Q: What is the target here, and what does the starting binder look like?

A: The target is an AHH domain-containing protein from a Polyangiaceae bacterium, possibly one domain of a longer protein. The binder is an antibody Fv, a heavy and a light variable domain, numbered sequentially along each chain.

Target: MKKALENSVFKFKRKAGESTHHIVPIESNVEGAERCRKLLDKLKLNIDEEYNGVFLPMYKNSPNPGGAIVHATLDNPVYYKKVLDSLRKATSQADAIRRLRRIRETLLDGTFYHANL

Starting design: VH: DVQLQESGPSLVKPSQTLSLTCSVTGDSVSSGYYSWIRKFPGNRLEYMGYVLSNGITFYNPSLKSRISITRDTSKNQYYLDLNSVTTEDTATYYCANNGGEYWGQGTLVTVSA VL: DIVLTQSPATLSVTPGNSVSLSCRASQSVWFYFHWYQQKSHESPRLLIKAATTRMSGIPSRFSGSGSGTDFTLSINSVETEDFGMYFCQQYDSLPGTFGGGTKLEIK

Co-folded model of the target and the binder:
């Protein structure tokens, strides 16, 4: 994931105190997580591509000047419902990628939970 | 073994603020999410709102100007404040975790002059 | 708000018989749907989450089916402990809403 983000056209750089976050997780068993993975598989999307990744502050006390959502807070069923609700609206593979990148933007600016995704 | 228990006044006067406490044992209010739900006379249930582990809240739009849900992680408690109550707010108030996996026993609050 | 319509309002049954309770949503809620039981003088108890998943400790005679707008709670061979109120809930859209309930009573 780190290399995919850094080598993308967006050229993301990992900052001090940041962790790599998979928007749709590889291994979580929290409610909604597996349904998100199944939806990526149905859409033929690769879980390790840049559109499913973001660098986020790891903990509440990590440097966070942009007000991003903290990585350690995201493994919960409300998060996965919000992700799943956006992705189930996708009309194509390209639309699903656009929605994942939109989710990334809202995680980075802290608006995710109240954003219209 | 998760247990939730509501506490607070059983009688509140119109225009006052209704304040309730949910005490949680066997789970942490800093994990999952925690809700307030009320049951009116006549068996009608209303979902009032919830608070996430990171402190973010979601409120029923019908209550958004009057409701506040907060938590104290050091006491393992979360709270309901409902401002400017009327007799129509008379109900049994429940706290619940994770969308209703466990419920408190409920507390009847009567709003009366 | 999404309206949930439960039917019938009251269902009378002899213990040992099987029953089905219906809940219809005014728009699709996909699988974001719960069934609750509430016995007299008790708090609600989650029976079925996400339309079909029976909660731990719930007897296997309870099952949920459906998706979208039409949902069914089935009780095979009703036992005397099953009498009480049954509520459906959607959590697809804010605010989450409940049905008006079905009273399951002894015939």

Q: Where does the antibody sit?

A: On a mostly helical face. The heavy chain covers target T73, P77 and V78, plus Y113 and H114 near the C-terminus. The light chain covers E31, R35, K81, L84, D85 and R88, a strip rich in charge. The structures are models, and every effect on binding described here comes from a computed interface score, not from an experiment.

Q: The first mutant pairs heavy N to L at position 54 with light W to Q at position 30. In the starting design, heavy N54 packs against target T73, and light W30 lies on L84 and R88. What happens?

A: The mutant is predicted to diminish binding, so the starting design remains the running best. The model cannot place either new side chain with confidence. Q30 gives up an aromatic surface that covered L84 and R88, which may contribute, but the two substitutions cannot be separated.

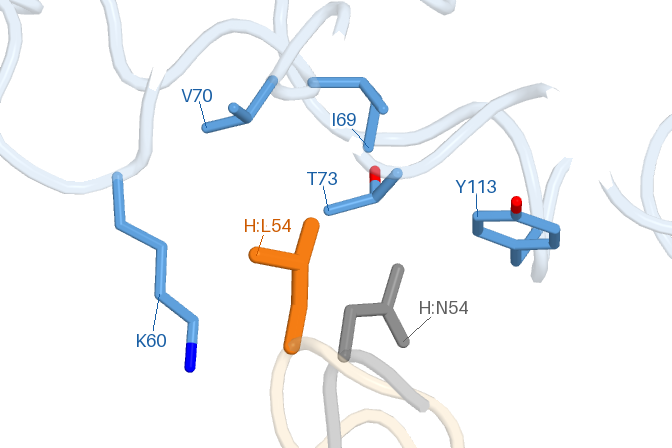
Heavy N54L, old side chain gray and new one orange, with target K60, I69, V70, T73 and Y113 in blue. Throughout, dashed lines are the polar contacts of just the one model drawn; the description keeps to bonds found in a majority of the models.

Q: Next, heavy I to V at position 56 comes with light Y to N at position 32. Heavy I56 packs on target Y113; light Y32 packs on K81 and hydrogen-bonds to D85. Does the pair help?

A: It is strongly disfavored by the calculation, and the starting design stays in place. No reliable contacts can be read for V56 or N32. Asparagine is polar but small and not aromatic, so it probably covers K81 less well than tyrosine does.

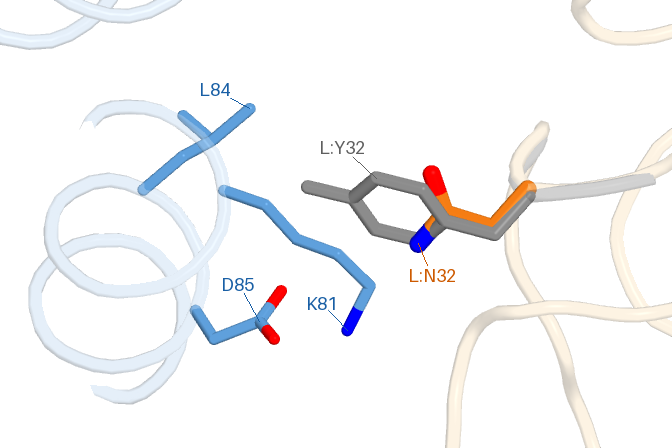
Light Y32N laid onto the earlier design's pose, with target K81, L84 and D85.

Q: Now heavy N to E at position 54 and light W to Y at position 30. The old residues are the ones described before: N54 on T73, W30 on L84 and R88.

A: This mutant is more likely to bind, by the model, and becomes the running best. E54 makes only marginal contact with target K60, T73 and Y113. Y30 keeps R88 but no longer reaches L84, and light D92 loses its salt bridge with R88. The listed contacts do not explain the gain.

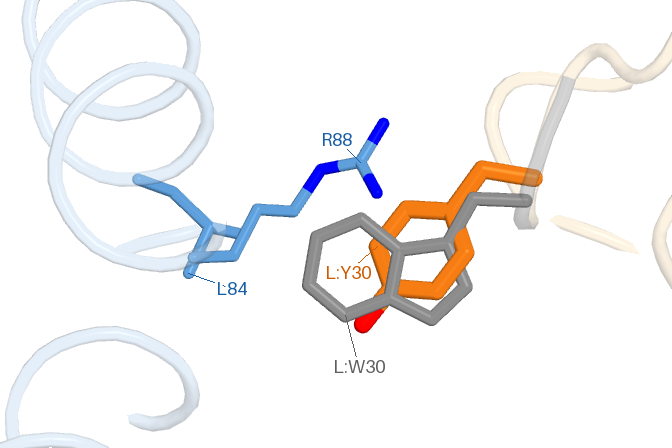
Light W30Y, with target L84 and R88.

Q: Two light-chain substitutions follow: F to R at position 31 and A to Q at position 50. F31 packs on target R35, and A50 only grazes it. How does the mutant fare?

A: It is predicted to diminish binding greatly, and the running best is unchanged. Neither new residue has a trustworthy position. R31 would bring positive charge towards the positive R35, a plausible source of repulsion, though Q50 may share the blame.

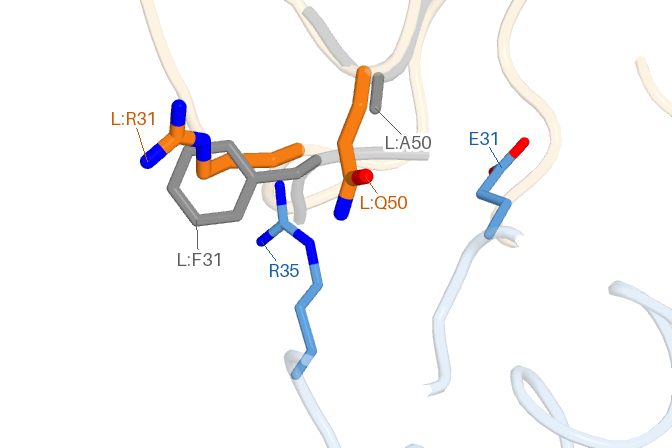
Light F31R and A50Q laid onto the earlier design's pose, with target E31 and R35.

Q: What about a single substitution, light H to Y at position 34? H34 has no steady contact with the target.

A: By the model, this mutant is far less likely to bind, and it is not carried forward. Y34 is not placed confidently either. Because H34 was not touching the target, the contacts cannot say why the change matters.

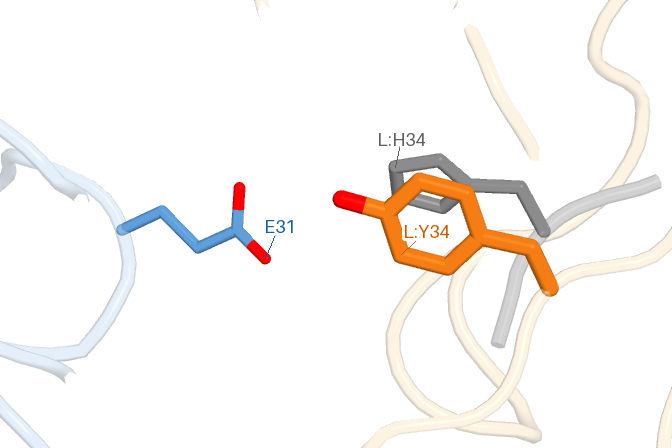
Light H34Y, with target E31.

Q: Heavy I to V at position 56 returns, this time with light Y to W at position 32. I56 still packs on target Y113; Y32 packs on K81 and D85 and hydrogen-bonds to D85.

A: The calculation favors this mutant, which becomes the running best. V56 packs on Y113 and H114. W32 covers K81, L84 and D85 and keeps a hydrogen bond to D85, while light D92 regains its salt bridge with R88. Tryptophan's larger aromatic surface is a likely contributor, but the two substitutions were made together.

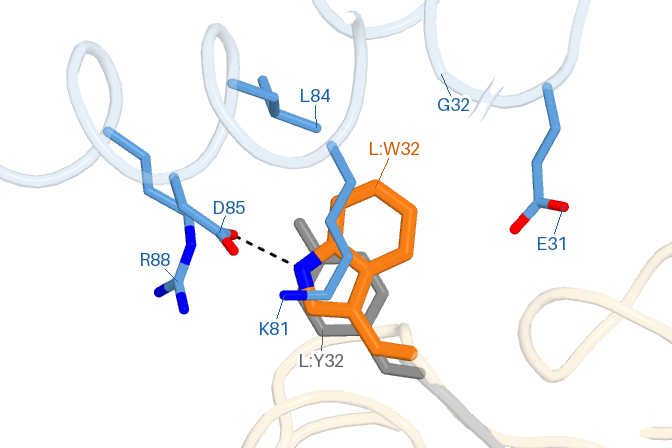
Light Y32W, with target E31, G32, K81, L84, D85 and R88.

Q: Then light W to I at position 32 and light Y to D at position 91. W32 has the contacts just described; Y91 hydrogen-bonds to target E31 and packs on K81.

A: Binding is predicted to fall sharply, so W32 and Y91 stay. The new side chains have no dependable placement. D91 would put a negative charge near the negative E31, which could hurt, as could losing the aromatic ring at position 32.

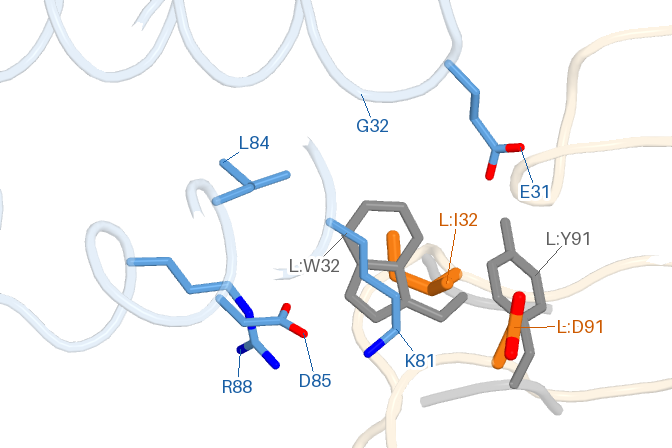
Light W32I and Y91D laid onto the earlier design's pose, with target E31, G32, K81, L84, D85 and R88.

Q: Light D to W at position 92 is next, on its own. D92 forms a salt bridge with target R88 and a hydrogen bond to K81 through its own backbone, though it also sits near the like-charged D85.

A: It is heavily disfavored by the calculation, and the running best keeps D92. W92 cannot be modelled with confidence. Tryptophan is bulky and uncharged, so it cannot replace the salt bridge with R88, which probably matters here.

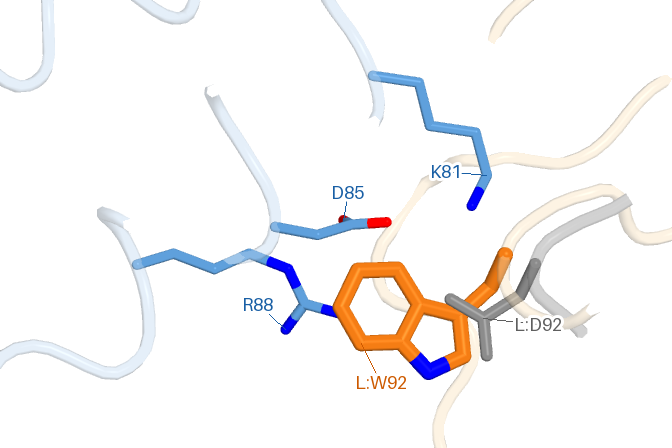
Light D92W laid onto the earlier design's pose, with target K81, D85 and R88.

Q: How about light F to Y at position 31 with light Y to G at position 91? F31 packs on target R35, while Y91 hydrogen-bonds to E31 and packs on K81.

A: The mutant is predicted to bind about as well as the running best, which is kept. Y31 still packs on R35 and adds a hydrogen bond to it, whereas G91 hardly meets K81. Elsewhere, heavy F58 gains packing on V78 and light K49 a salt bridge with E31. These gains may offset what Y91 gave up.

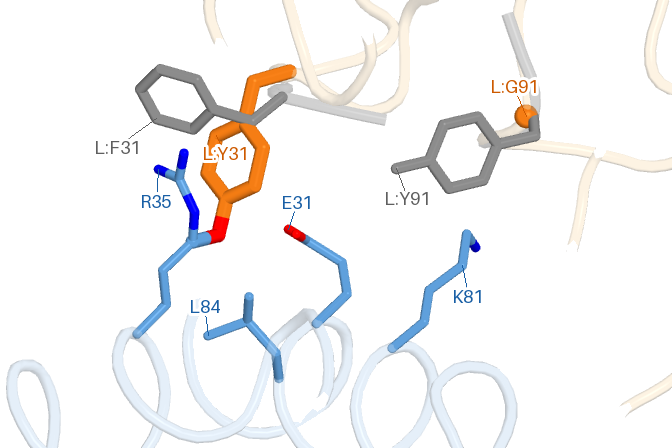
Light F31Y and Y91G, with target E31, R35, K81 and L84.

Q: Next, light W to R at position 32 with light A to N at position 50. W32 covers target K81, L84 and D85 and hydrogen-bonds to D85; A50 has slight contact with E31 and R35.

A: By the model, this one is much less likely to bind, and the running best stands. Neither residue settles into a reliable pose. R32 would carry positive charge close to K81 and lacks the aromatic surface of tryptophan, a plausible cause, though N50 is not cleared.

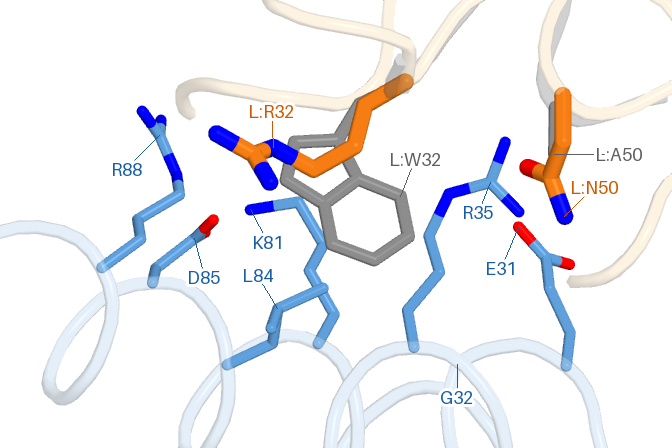
Light W32R and A50N laid onto the earlier design's pose, with target E31, G32, R35, K81, L84, D85 and R88.

Q: Moving to the heavy chain, G to Y at position 32, alone. G32 makes no steady contact with the target.

A: This substitution is predicted to boost binding greatly, and the mutant becomes the running best. Y32 packs on target V30, N76 and P77. Heavy T57 also gains a hydrogen bond to H114 through its backbone, and heavy F58 packs on V78. Glycine has no side chain to offer, so the new aromatic contact is the likely reason.

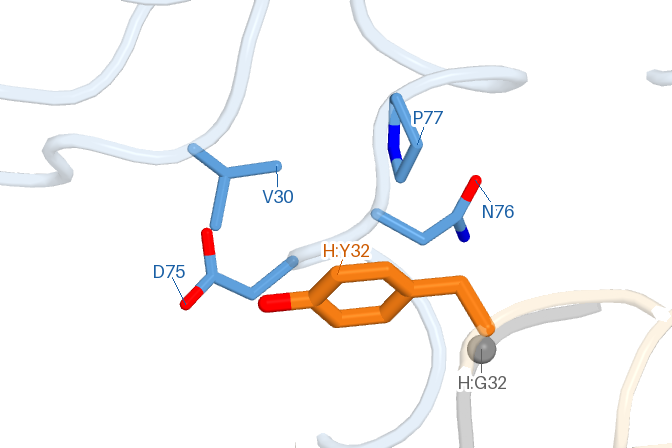
Heavy G32Y, with target V30, D75, N76 and P77.

Q: Does light Y to W at position 30, alone, add anything? Y30 packs on target R88.

A: Predicted binding hardly changes, and Y30 is retained. W30 touches both L84 and R88, but heavy V56 loses its packing on H114. One contact may simply be traded for another.

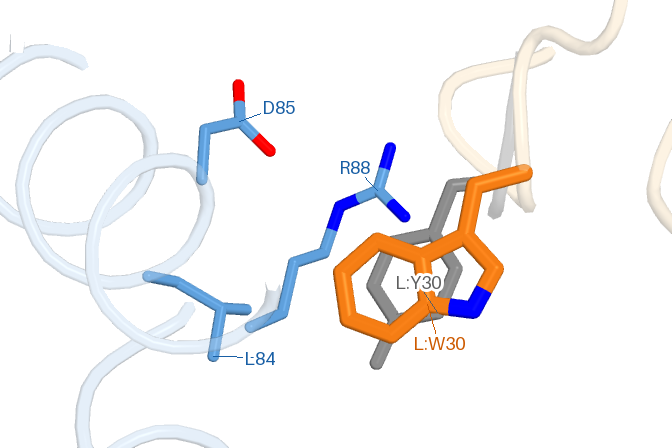
Light Y30W, with target L84, D85 and R88.

Q: Heavy Y to E at position 32 then comes with heavy L to P at position 52. Y32 packs on target V30, N76 and P77; L52 packs on V78 and Y113.

A: The calculation disfavors this pair by a wide margin, leaving the running best as it was. No firm contacts emerge for E32 or P52. Glutamate is charged and has no ring to lay on P77, which may be part of the loss, but P52 could be equally responsible.

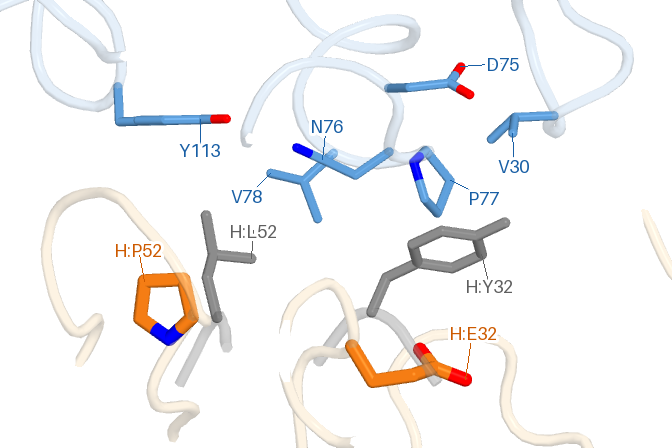
Heavy Y32E and L52P laid onto the earlier design's pose, with target V30, D75, N76, P77, V78 and Y113.

Q: Light position 92 comes up again, now D to Q alone. D92 still has its salt bridge with target R88, its backbone hydrogen bond to K81 and its uneasy closeness to D85.

A: The mutant is predicted to bind far less well, so D92 stays. Yet Q92 keeps the backbone hydrogen bond to K81 and hydrogen-bonds to D85 and R88. Light Y91 even gains a backbone hydrogen bond to K81, though heavy V56 loses H114. The missing negative charge opposite R88 is the likeliest explanation.

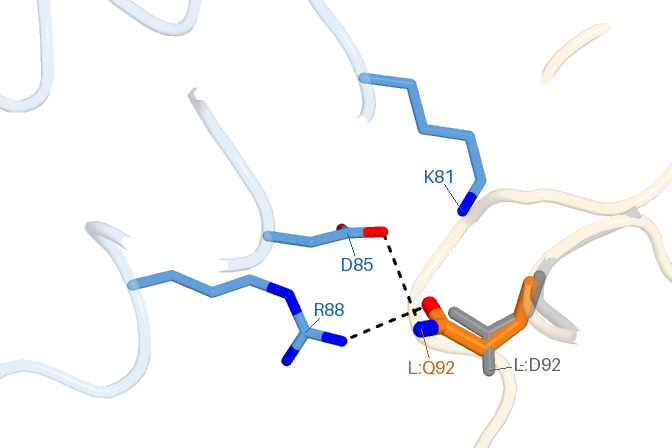
Light D92Q, with target K81, D85 and R88.

Q: And heavy E to N at position 54 together with light Y to W at position 30? E54 packs on target T73, and Y30 on R88.

A: This mutant comes out level with the running best, which is kept. N54 still packs on T73, and W30 reaches L84 and R88. Both residues are those of the starting design, so in this later background neither position seems to demand one exact choice.

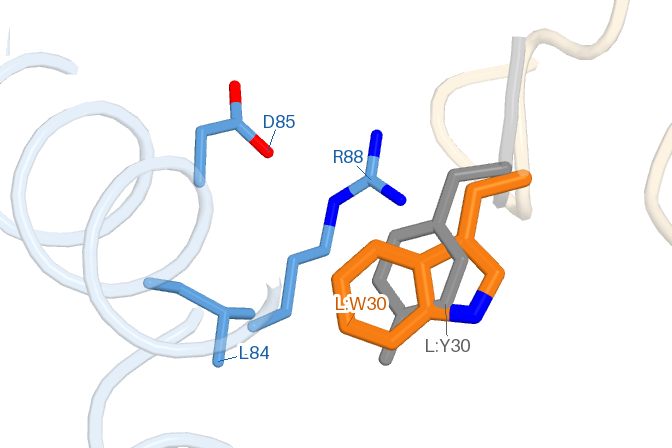
Light Y30W, with target L84, D85 and R88.

Q: Which design is the overall best, then?

A: The mutant that introduced heavy Y32. Relative to the start it carries heavy Y32, E54 and V56 and light Y30 and W32, and it is predicted to bind far better.

Final design: VH: DVQLQESGPSLVKPSQTLSLTCSVTGDSVSSYYYSWIRKFPGNRLEYMGYVLSEGVTFYNPSLKSRISITRDTSKNQYYLDLNSVTTEDTATYYCANNGGEYWGQGTLVTVSA VL: DIVLTQSPATLSVTPGNSVSLSCRASQSVYFWFHWYQQKSHESPRLLIKAATTRMSGIPSRFSGSGSGTDFTLSINSVETEDFGMYFCQQYDSLPGTFGGGTKLEIK

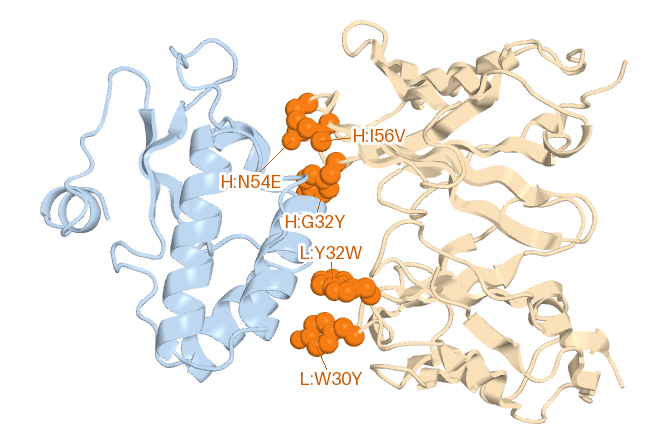
The whole final complex, target pale blue and binder pale orange, with the side chains that differ from the start as orange spheres.

Q: What does this target want from a binder?

A: The predictions favor aromatic side chains at two key positions. Heavy 32 wants tyrosine, to cover target V30, N76 and P77; that gain was seen in isolation. Light 32 seems to want a large aromatic that also hydrogen-bonds to D85, best as tryptophan, while asparagine, isoleucine and arginine all appeared in strongly disfavored pairs.

Light 92 should stay aspartate, facing R88: tryptophan and glutamine each cost much on their own. Light H34 is also best left alone, for reasons the contacts do not show.

Other positions are more forgiving. Light 30 accepts tyrosine or tryptophan, and heavy 54 glutamate or asparagine. Light 31 appears to suit phenylalanine or tyrosine beside R35. Heavy 56 works as valine, and heavy L52 is worth keeping against V78 and Y113.

What to avoid, more tentatively because these changes came in pairs, is positive charge near R35 or K81, negative charge near E31, and proline at heavy 52.